Designing a minibinder against a Pasteurellaceae plasmid stabilization system protein

The site on this plasmid stabilization system protein from Pasteurellaceae posed a mixed chemical problem. Aromatic and aliphatic side chains lay beside charged residues and exposed backbone, so a binder had to cover greasy surface while leaving polar groups with a partner or with access to water.

Target sequence: MVPEMPPKKYVVSPQAHTNLENIFLNVAFYTCSYQSSEKLFDELFGTFELLALFPTMGIKGNLNGTREFYKRGYRIVYEVQDEYVIILAVLHCKQNIHKE

Starting minibinder, 74 residues: SEEKSRELIREALKVVFLNEDIEDPEIRLEQEKNILRALAEQFPSYAEEFRELEERLAKNPEEVRRLLREVALQ

Structure prediction before any mutation:
């Protein structure tokens, strides 16, 4: 029997949960569409699943022990443990805007 | 299995590698390199292919991005 690699797990911290709630509401508000927020959430949570499977995909973060992965204009801050990944925060990545 | 590995690789490329909305080109490139390295770590039988892609990405990123988009969308 060829063993299949079991998927690793992720957990969402209370801070990241609050971040995600705010993202959902803000996107729904600015787009006038809950469907747009749901689509964004599908992409973000799908990314969390992939980070659990491939924990080193993220760039090493400023804080010791953290990594960051960029998706859809958001910066996902996470920490790698032996058997799971902790999603610590989901922050709007400030894009370079034309300020002049 | 190899078929399941190929499907997981394609899904990862589709969902995470093709992130065109990273405006900082150094961050985009570093993240793309990390993705290829992570795939090489997890799938040793494809490690040489991913290492070659990483080298090509550093020299001609748009060529590699186009190639990987085609692979991801098959």
């Amino acid at each position: 029997m060829v063993p299949e690699m079991p998927p690793k797990k992720y957990v969402v911290s209370p801070q990241a949960h609050t971040n995600l709630e705010n993202i959902f509401l803000n996107v729904a508000f600015y787009t006038c569409s809950y469907q747009s927020s749901e689509k964004l959430f599908d992409e973000l949570f799908g990314t969390f699943e992939l980070l659990a499977l491939f924990p080193t995909m993220g760039i090493k973060g400023n804080l010791n022990g953290t990594r960051e992965f960029y998706k859809r204009g958001y910066r996902i801050v996470y920490e790698v443990q032996d058997e799971y990944v902790i999603i610590l925060a989901v922050l709007h990545c400030k894009q370079n805007i034309h300020k002049e | 299995s190899e078929e399941k590995s190929r499907e997981l690789i394609r899904e990862a490329l589709k969902v995470v590698f093709l992130n065109e909305d990273i405006e900082d080109p150094e961050i985009r490139l570093e993240q793309e390199k990390n993705i290829l390295r992570a795939l090489a770590e997890q799938f040793p039988s494809y490690a040489e292919e991913f290492r070659e892609l990483e080298e090509r990405l550093a020299k001609n990123p748009e060529e590699v991005r186009r190639l990987l988009r085609e692979v991801a969308l098959q």

All structures and binding outcomes here were computed predictions, not measurements. Each candidate was made from the best design so far, called the parent sequence, and compared with it.

The first candidate made two changes to the binder, Val16Met and Gln31Val, and the predicted outcome was a large decline in binding. In helix 1, Val16 had rested on target Met57 and Phe69, whereas methionine found no stable partner. In helix 2, Val31 still touched target Phe69 and Tyr70 but lacked glutamine's contact with Ile59 and its hydrogen bond to the Tyr70 backbone. Either change could have contributed.

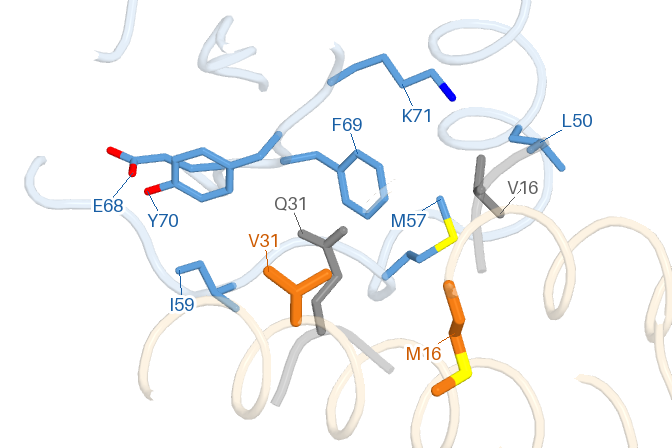
Gln31Val and Val16Met near target Met57, Ile59, Phe69 and Tyr70, with old side chains gray, new ones orange and target residues blue. These views use one predicted model apiece and draw its polar contacts as dashes; the description keeps to bonds found in a majority of the models.

Val16Ile with Asn19Asp probably made no real difference to predicted affinity. Ile16 also lost valine's contacts. In the binder's loop, Asp19 stayed against target Lys71, while its hydrogen bond moved from the backbone of Tyr70 to that of Arg72. Neither change was kept.

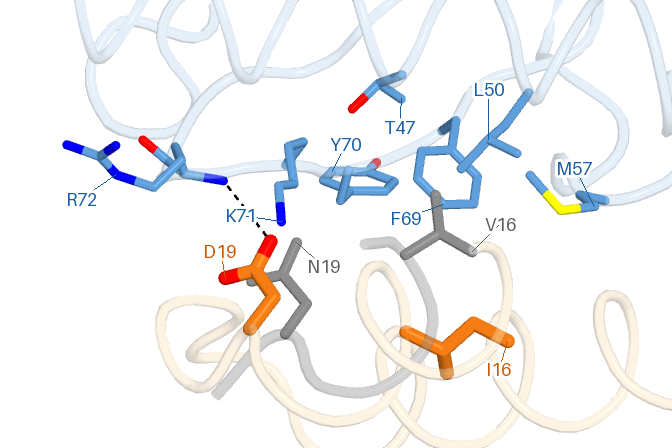
Asn19Asp and Val16Ile near target Phe69, Tyr70, Lys71 and Arg72.

Val16Leu with Leu39Ala produced essentially unaltered binding in the model. Leu16 made no lasting contact, and Ala39 in helix 2 only grazed target Phe54, against which leucine had packed. Binder Ala12 and Ala38 now met Phe54, and Gln42 met target Leu53, perhaps compensating. The parent sequence stood.

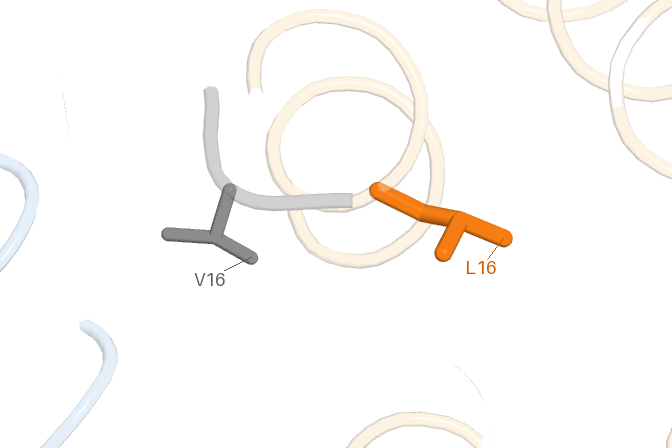
Val16Leu, with the old binder laid onto the new pose.

With Ser1Ala and Leu8Phe, predicted binding was largely unaffected. The binder's first residue had no steady contact in either form. In helix 1, Phe8 kept leucine's contact with target Leu53 and also reached Phe54, but the larger ring brought no evident benefit, and the pair was dropped.

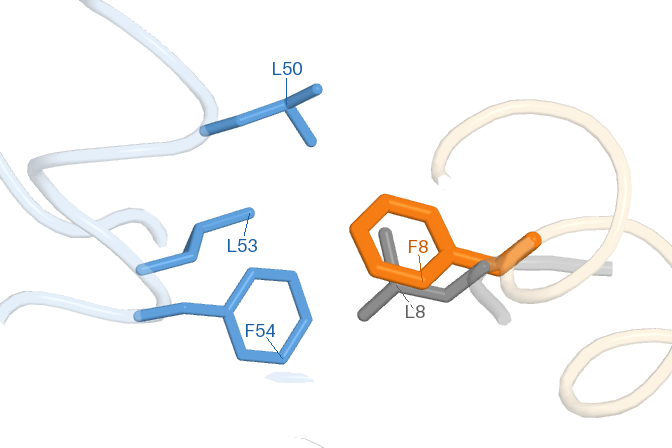
Leu8Phe near target Leu50, Leu53 and Phe54.

Glu11Arg with Ile27Leu was predicted to make the design bind better, and this candidate became the parent sequence. Binder position 11 only brushed target Leu50 before and after, and position 27 in helix 2 stayed on target Tyr70. Elsewhere, binder Ala12 and Ala38 gained contacts with target Phe54 and Thr56 respectively, while Gln31 left target Ile59. These contacts did not clearly explain the gain.

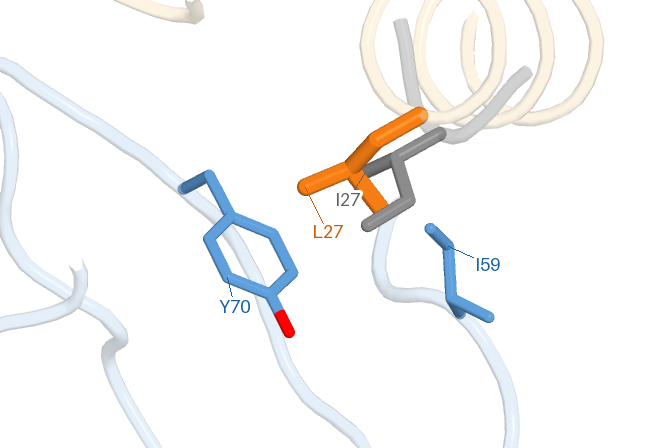
Ile27Leu beside target Ile59 and Tyr70.

The modelled grip of the candidate carrying Leu27Met and Gln31Glu loosened greatly. Met27 added a contact with target Ile59. Glu31 kept the hydrogen bond to the target Tyr70 backbone but traded packing on that residue for Ile59. Further along helix 2, Ile35 left target Phe69, and Ala38 left target Thr56 and Met57. A charge in such hydrophobic surroundings may have been costly, although it was not tested alone.

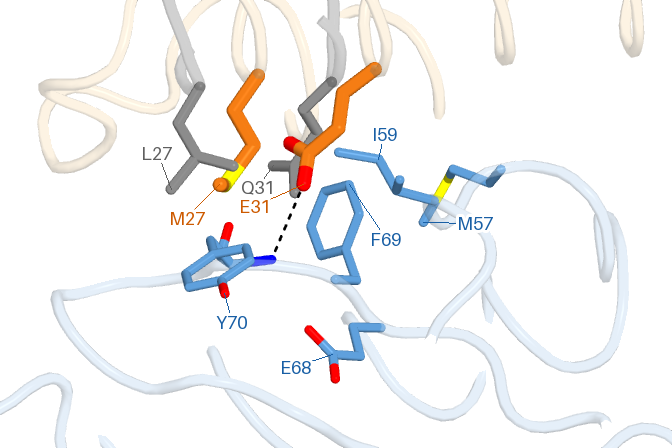
Gln31Glu and Leu27Met near target Ile59, Phe69 and Tyr70.

The changes Ala38Glu and Phe43Met came next, and the computed outcome was a steep decline in binding. Alanine had sat against target Thr56 and Met57; Glu38 instead touched Phe54 and hydrogen-bonded to Thr56, which lost its bond to binder Glu41. Just past helix 2, Met43 kept none of phenylalanine's packing on target Met5 and Phe54. Crowding at position 38 and loss of the ring were both plausible causes.

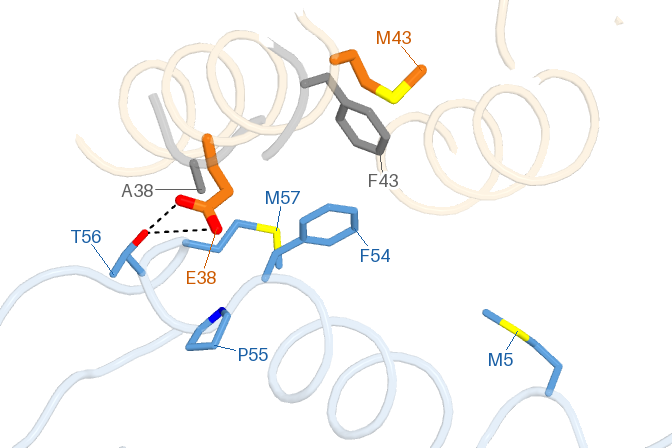
Ala38Glu and Phe43Met near target Met5, Phe54, Thr56 and Met57.

Gln31Glu with Asn34Gln read as a probable large loss in predicted affinity. In the parent sequence, Gln31 and Asn34 hydrogen-bonded to the target backbone at Tyr70 and Gly58 respectively. The candidate could not be placed reliably on the target, so its contacts offered no explanation.

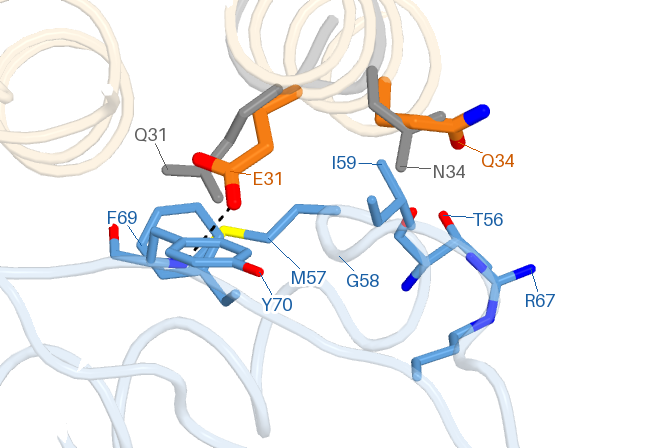
Gln31Glu and Asn34Gln with target Met57, Gly58, Phe69 and Tyr70.

Gln31Arg with Gln42Leu produced far weaker predicted binding. Binder Gln31 had lain against target Phe69 and Tyr70, and Gln42 against target Met5 and Phe54. Again no trustworthy pose emerged, so a poor fit for the long, charged arginine remained conjecture.

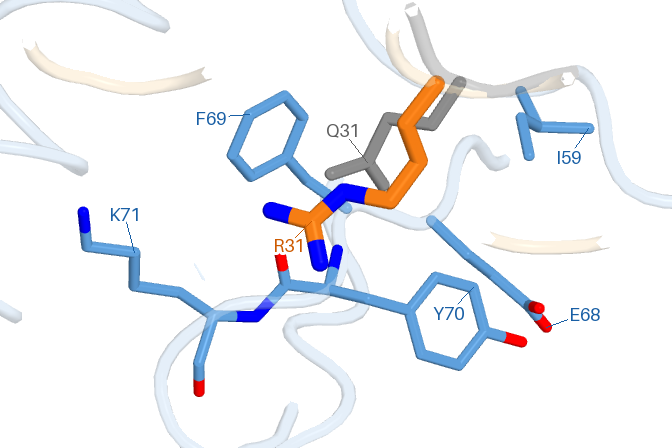
Gln31Arg, laid onto the earlier design's pose, near target Ile59, Phe69 and Tyr70.

With Gln31Asn and Asn34Leu, computed binding suffered badly. The shorter Asn31 hydrogen-bonded to the backbone of target Met57 and no longer reached Tyr70. Leu34 lay against target Met57 and Ile59, but its side chain could not bond to Gly58. Binder Ile35 and Ala38 lost packing too, suggesting that helix 2 sat less well.

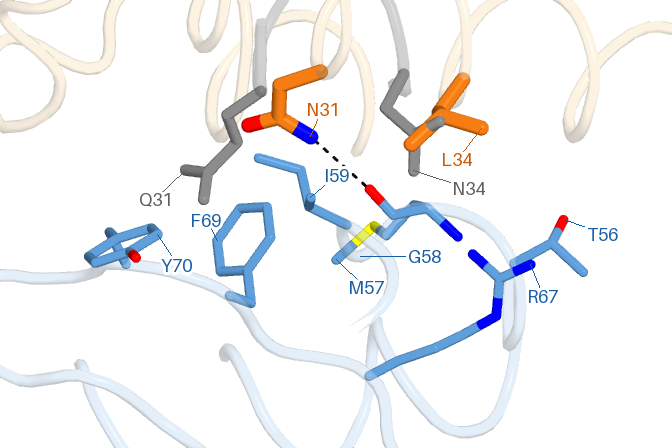
Gln31Asn and Asn34Leu near target Met57, Gly58, Ile59 and Tyr70.

Asn34Leu with Ala38Met was predicted to make the design bind worse. Leu34 again exchanged the hydrogen bond to target Gly58 for contact with Ile59. Met38 kept alanine's partners, but binder Glu41 lost its bond to target Thr56, and Ile35 left target Phe69. Added hydrophobic bulk apparently did not repay these losses.

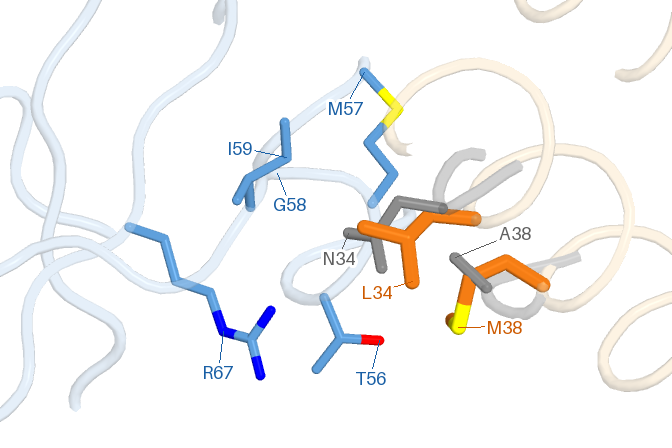
Asn34Leu and Ala38Met near target Thr56, Met57, Gly58 and Ile59.

The predicted grip of the candidate with Glu23Phe and Gln31Ser loosened sharply. Glu23 in the binder's loop had formed a salt bridge with target Lys94, and phenylalanine put nothing steady in its place. The small Ser31 lost target Tyr70 and only skimmed Met57, Ile59 and Phe69. Both the missing charge pair and the underfilled patch may have mattered.

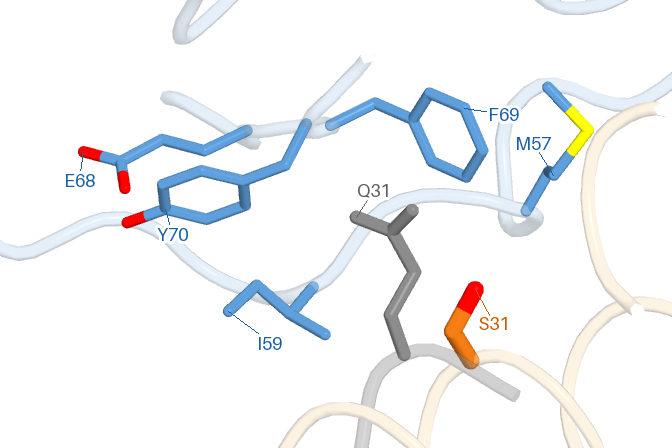
Gln31Ser near target Met57, Ile59, Phe69 and Tyr70.

The binder then received Asn19Asp and Ile35Leu, and the predicted outcome was improved binding, so both changes were carried forward. Asp19 kept asparagine's contact with target Lys71 and added a hydrogen bond to the Arg72 backbone, placing an acid beside basic residues. Leu35 held target Met57 but not Phe69, and binder Ala38 shifted from target Thr56 and Met57 to Phe54. Asn19Asp had brought no gain alongside Val16Ile, so it could not be credited alone.

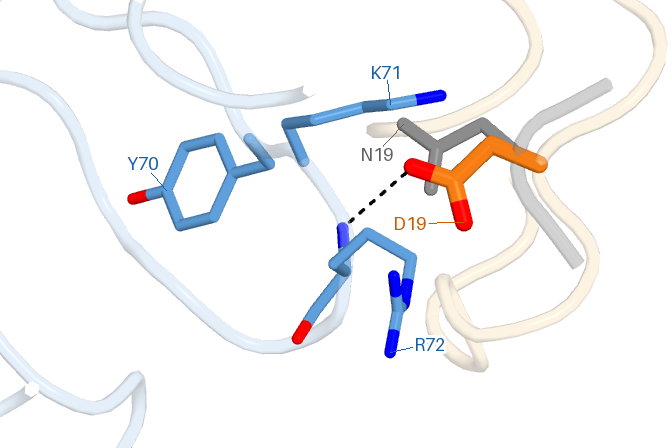
Asn19Asp beside target Tyr70, Lys71 and Arg72.

Val16Ala with Asp21Ser probably meant a loss in computed affinity. Ala16 fell short of target Phe69. In the binder's loop, Ser21 still touched target Arg72 and bonded to the Gly73 backbone, but gave up aspartate's salt bridge to Arg72. Since earlier candidates had tolerated lost contacts at position 16, the salt bridge seemed the likelier cause.

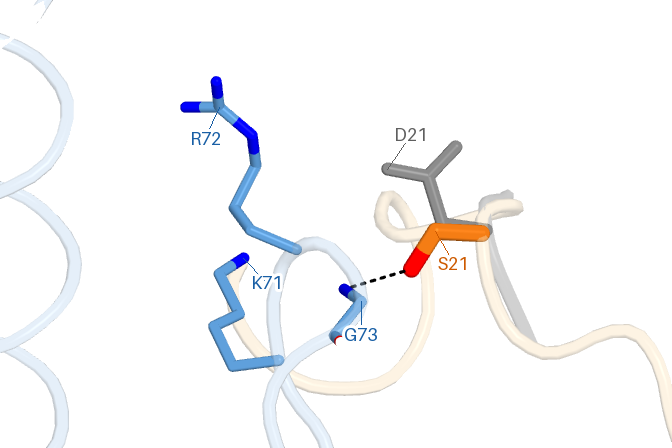
Asp21Ser beside target Lys71, Arg72 and Gly73.

Val15Asn with Leu27Ile produced tighter predicted binding and became the parent sequence. In helix 1, Val15 had touched target Thr47, Leu50, Phe69 and Lys71. Asn15 gave up Phe69 but hydrogen-bonded to Thr47, while keeping the packing on Leu50 and Lys71 and its own backbone's bond to Lys71. Position 27 returned to its starting residue and stayed on target Ile59 and Tyr70. Pairing an amide with the threonine was a plausible source of the gain, though it was not isolated.

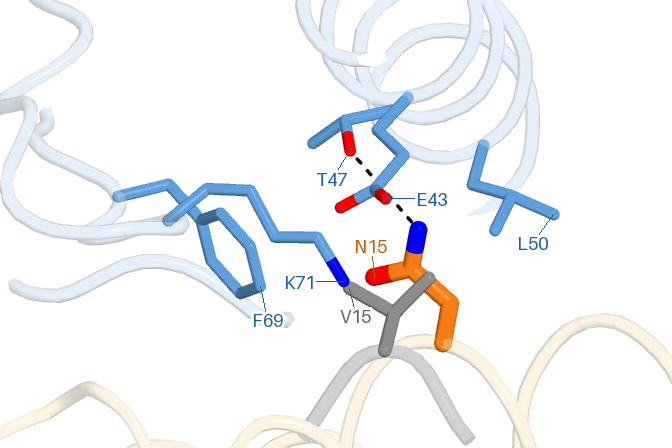
Val15Asn near target Thr47, Leu50, Phe69 and Lys71.

With Lys4Glu and Ile22Val, modelled binding was about the same, and neither change was kept. Binder position 4 had no stable contact with either charge. In the loop, Val22 leaned on target Tyr70 as isoleucine had, suggesting that the smaller branched side chain sufficed.

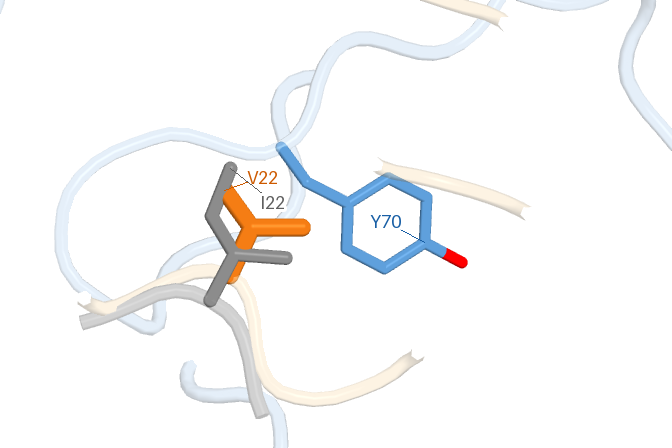
Ile22Val beside target Tyr70.

Ile27Leu with Gln31Ile was predicted to leave the design binding much as before, and the parent sequence was retained. Leu27 kept the same partners. Ile31 lost the hydrogen bond to target Tyr70 but still covered Ile59, Phe69 and Tyr70, while binder Asn15 and Asp19 formed new bonds to target Lys71 and Asp19 lost its bond to Arg72. Glutamine's hydrogen bond thus appeared dispensable in this setting, perhaps because an uncharged side chain still filled the patch.

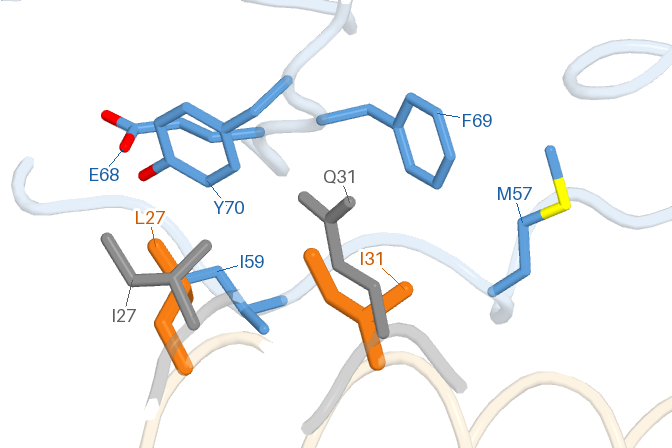
Gln31Ile and Ile27Leu near target Ile59, Phe69 and Tyr70.

The best design overall came from the Val15Asn and Leu27Ile candidate, and differed from the start by Glu11Arg, Val15Asn, Asn19Asp and Ile35Leu. It was predicted to bind far better than the starting minibinder, with a confidently modelled interface.

Final sequence: SEEKSRELIRRALKNVFLDEDIEDPEIRLEQEKNLLRALAEQFPSYAEEFRELEERLAKNPEEVRRLLREVALQ

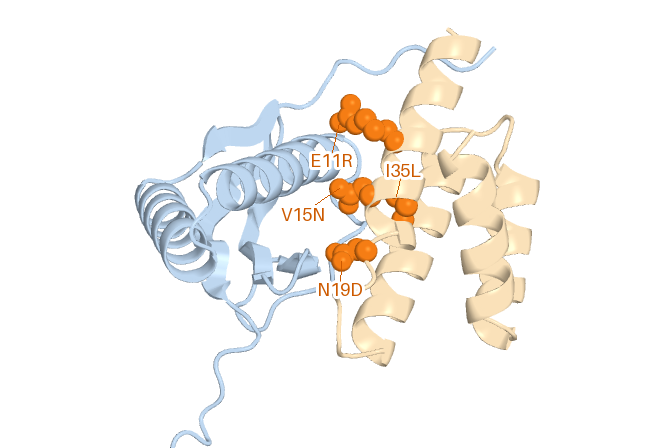
The final complex, with the target pale blue, the binder pale orange and side chains that differ from the start as orange spheres.

The predictions favored an uncharged side chain at binder position 31 that covered target Ile59, Phe69 and Tyr70: glutamine or, in the one setting tried, isoleucine. Around it they favored aliphatic residues at 22 and 27 against target Tyr70, Asn34 bonded to the target Gly58 backbone, and Leu35 on target Met57. Binder Leu8, Ala12, Ala38, Leu39, Gln42 and Phe43 surrounded target Phe54, with some latitude at 8 and 39. At the polar edges, the best design paired its Asn15 with target Thr47, its Arg11 with target Glu49, and its loop acids Asp19, Asp21 and Glu23 with target Lys71, Arg72 and Lys94 respectively.

The predictions disfavored candidates with a charged or short residue at binder position 31, a replacement for Asn34, a larger residue at 38, or the loss of Phe43, Asp21 or Glu23. Because every candidate carried two changes, these preferences were inferred from pairs.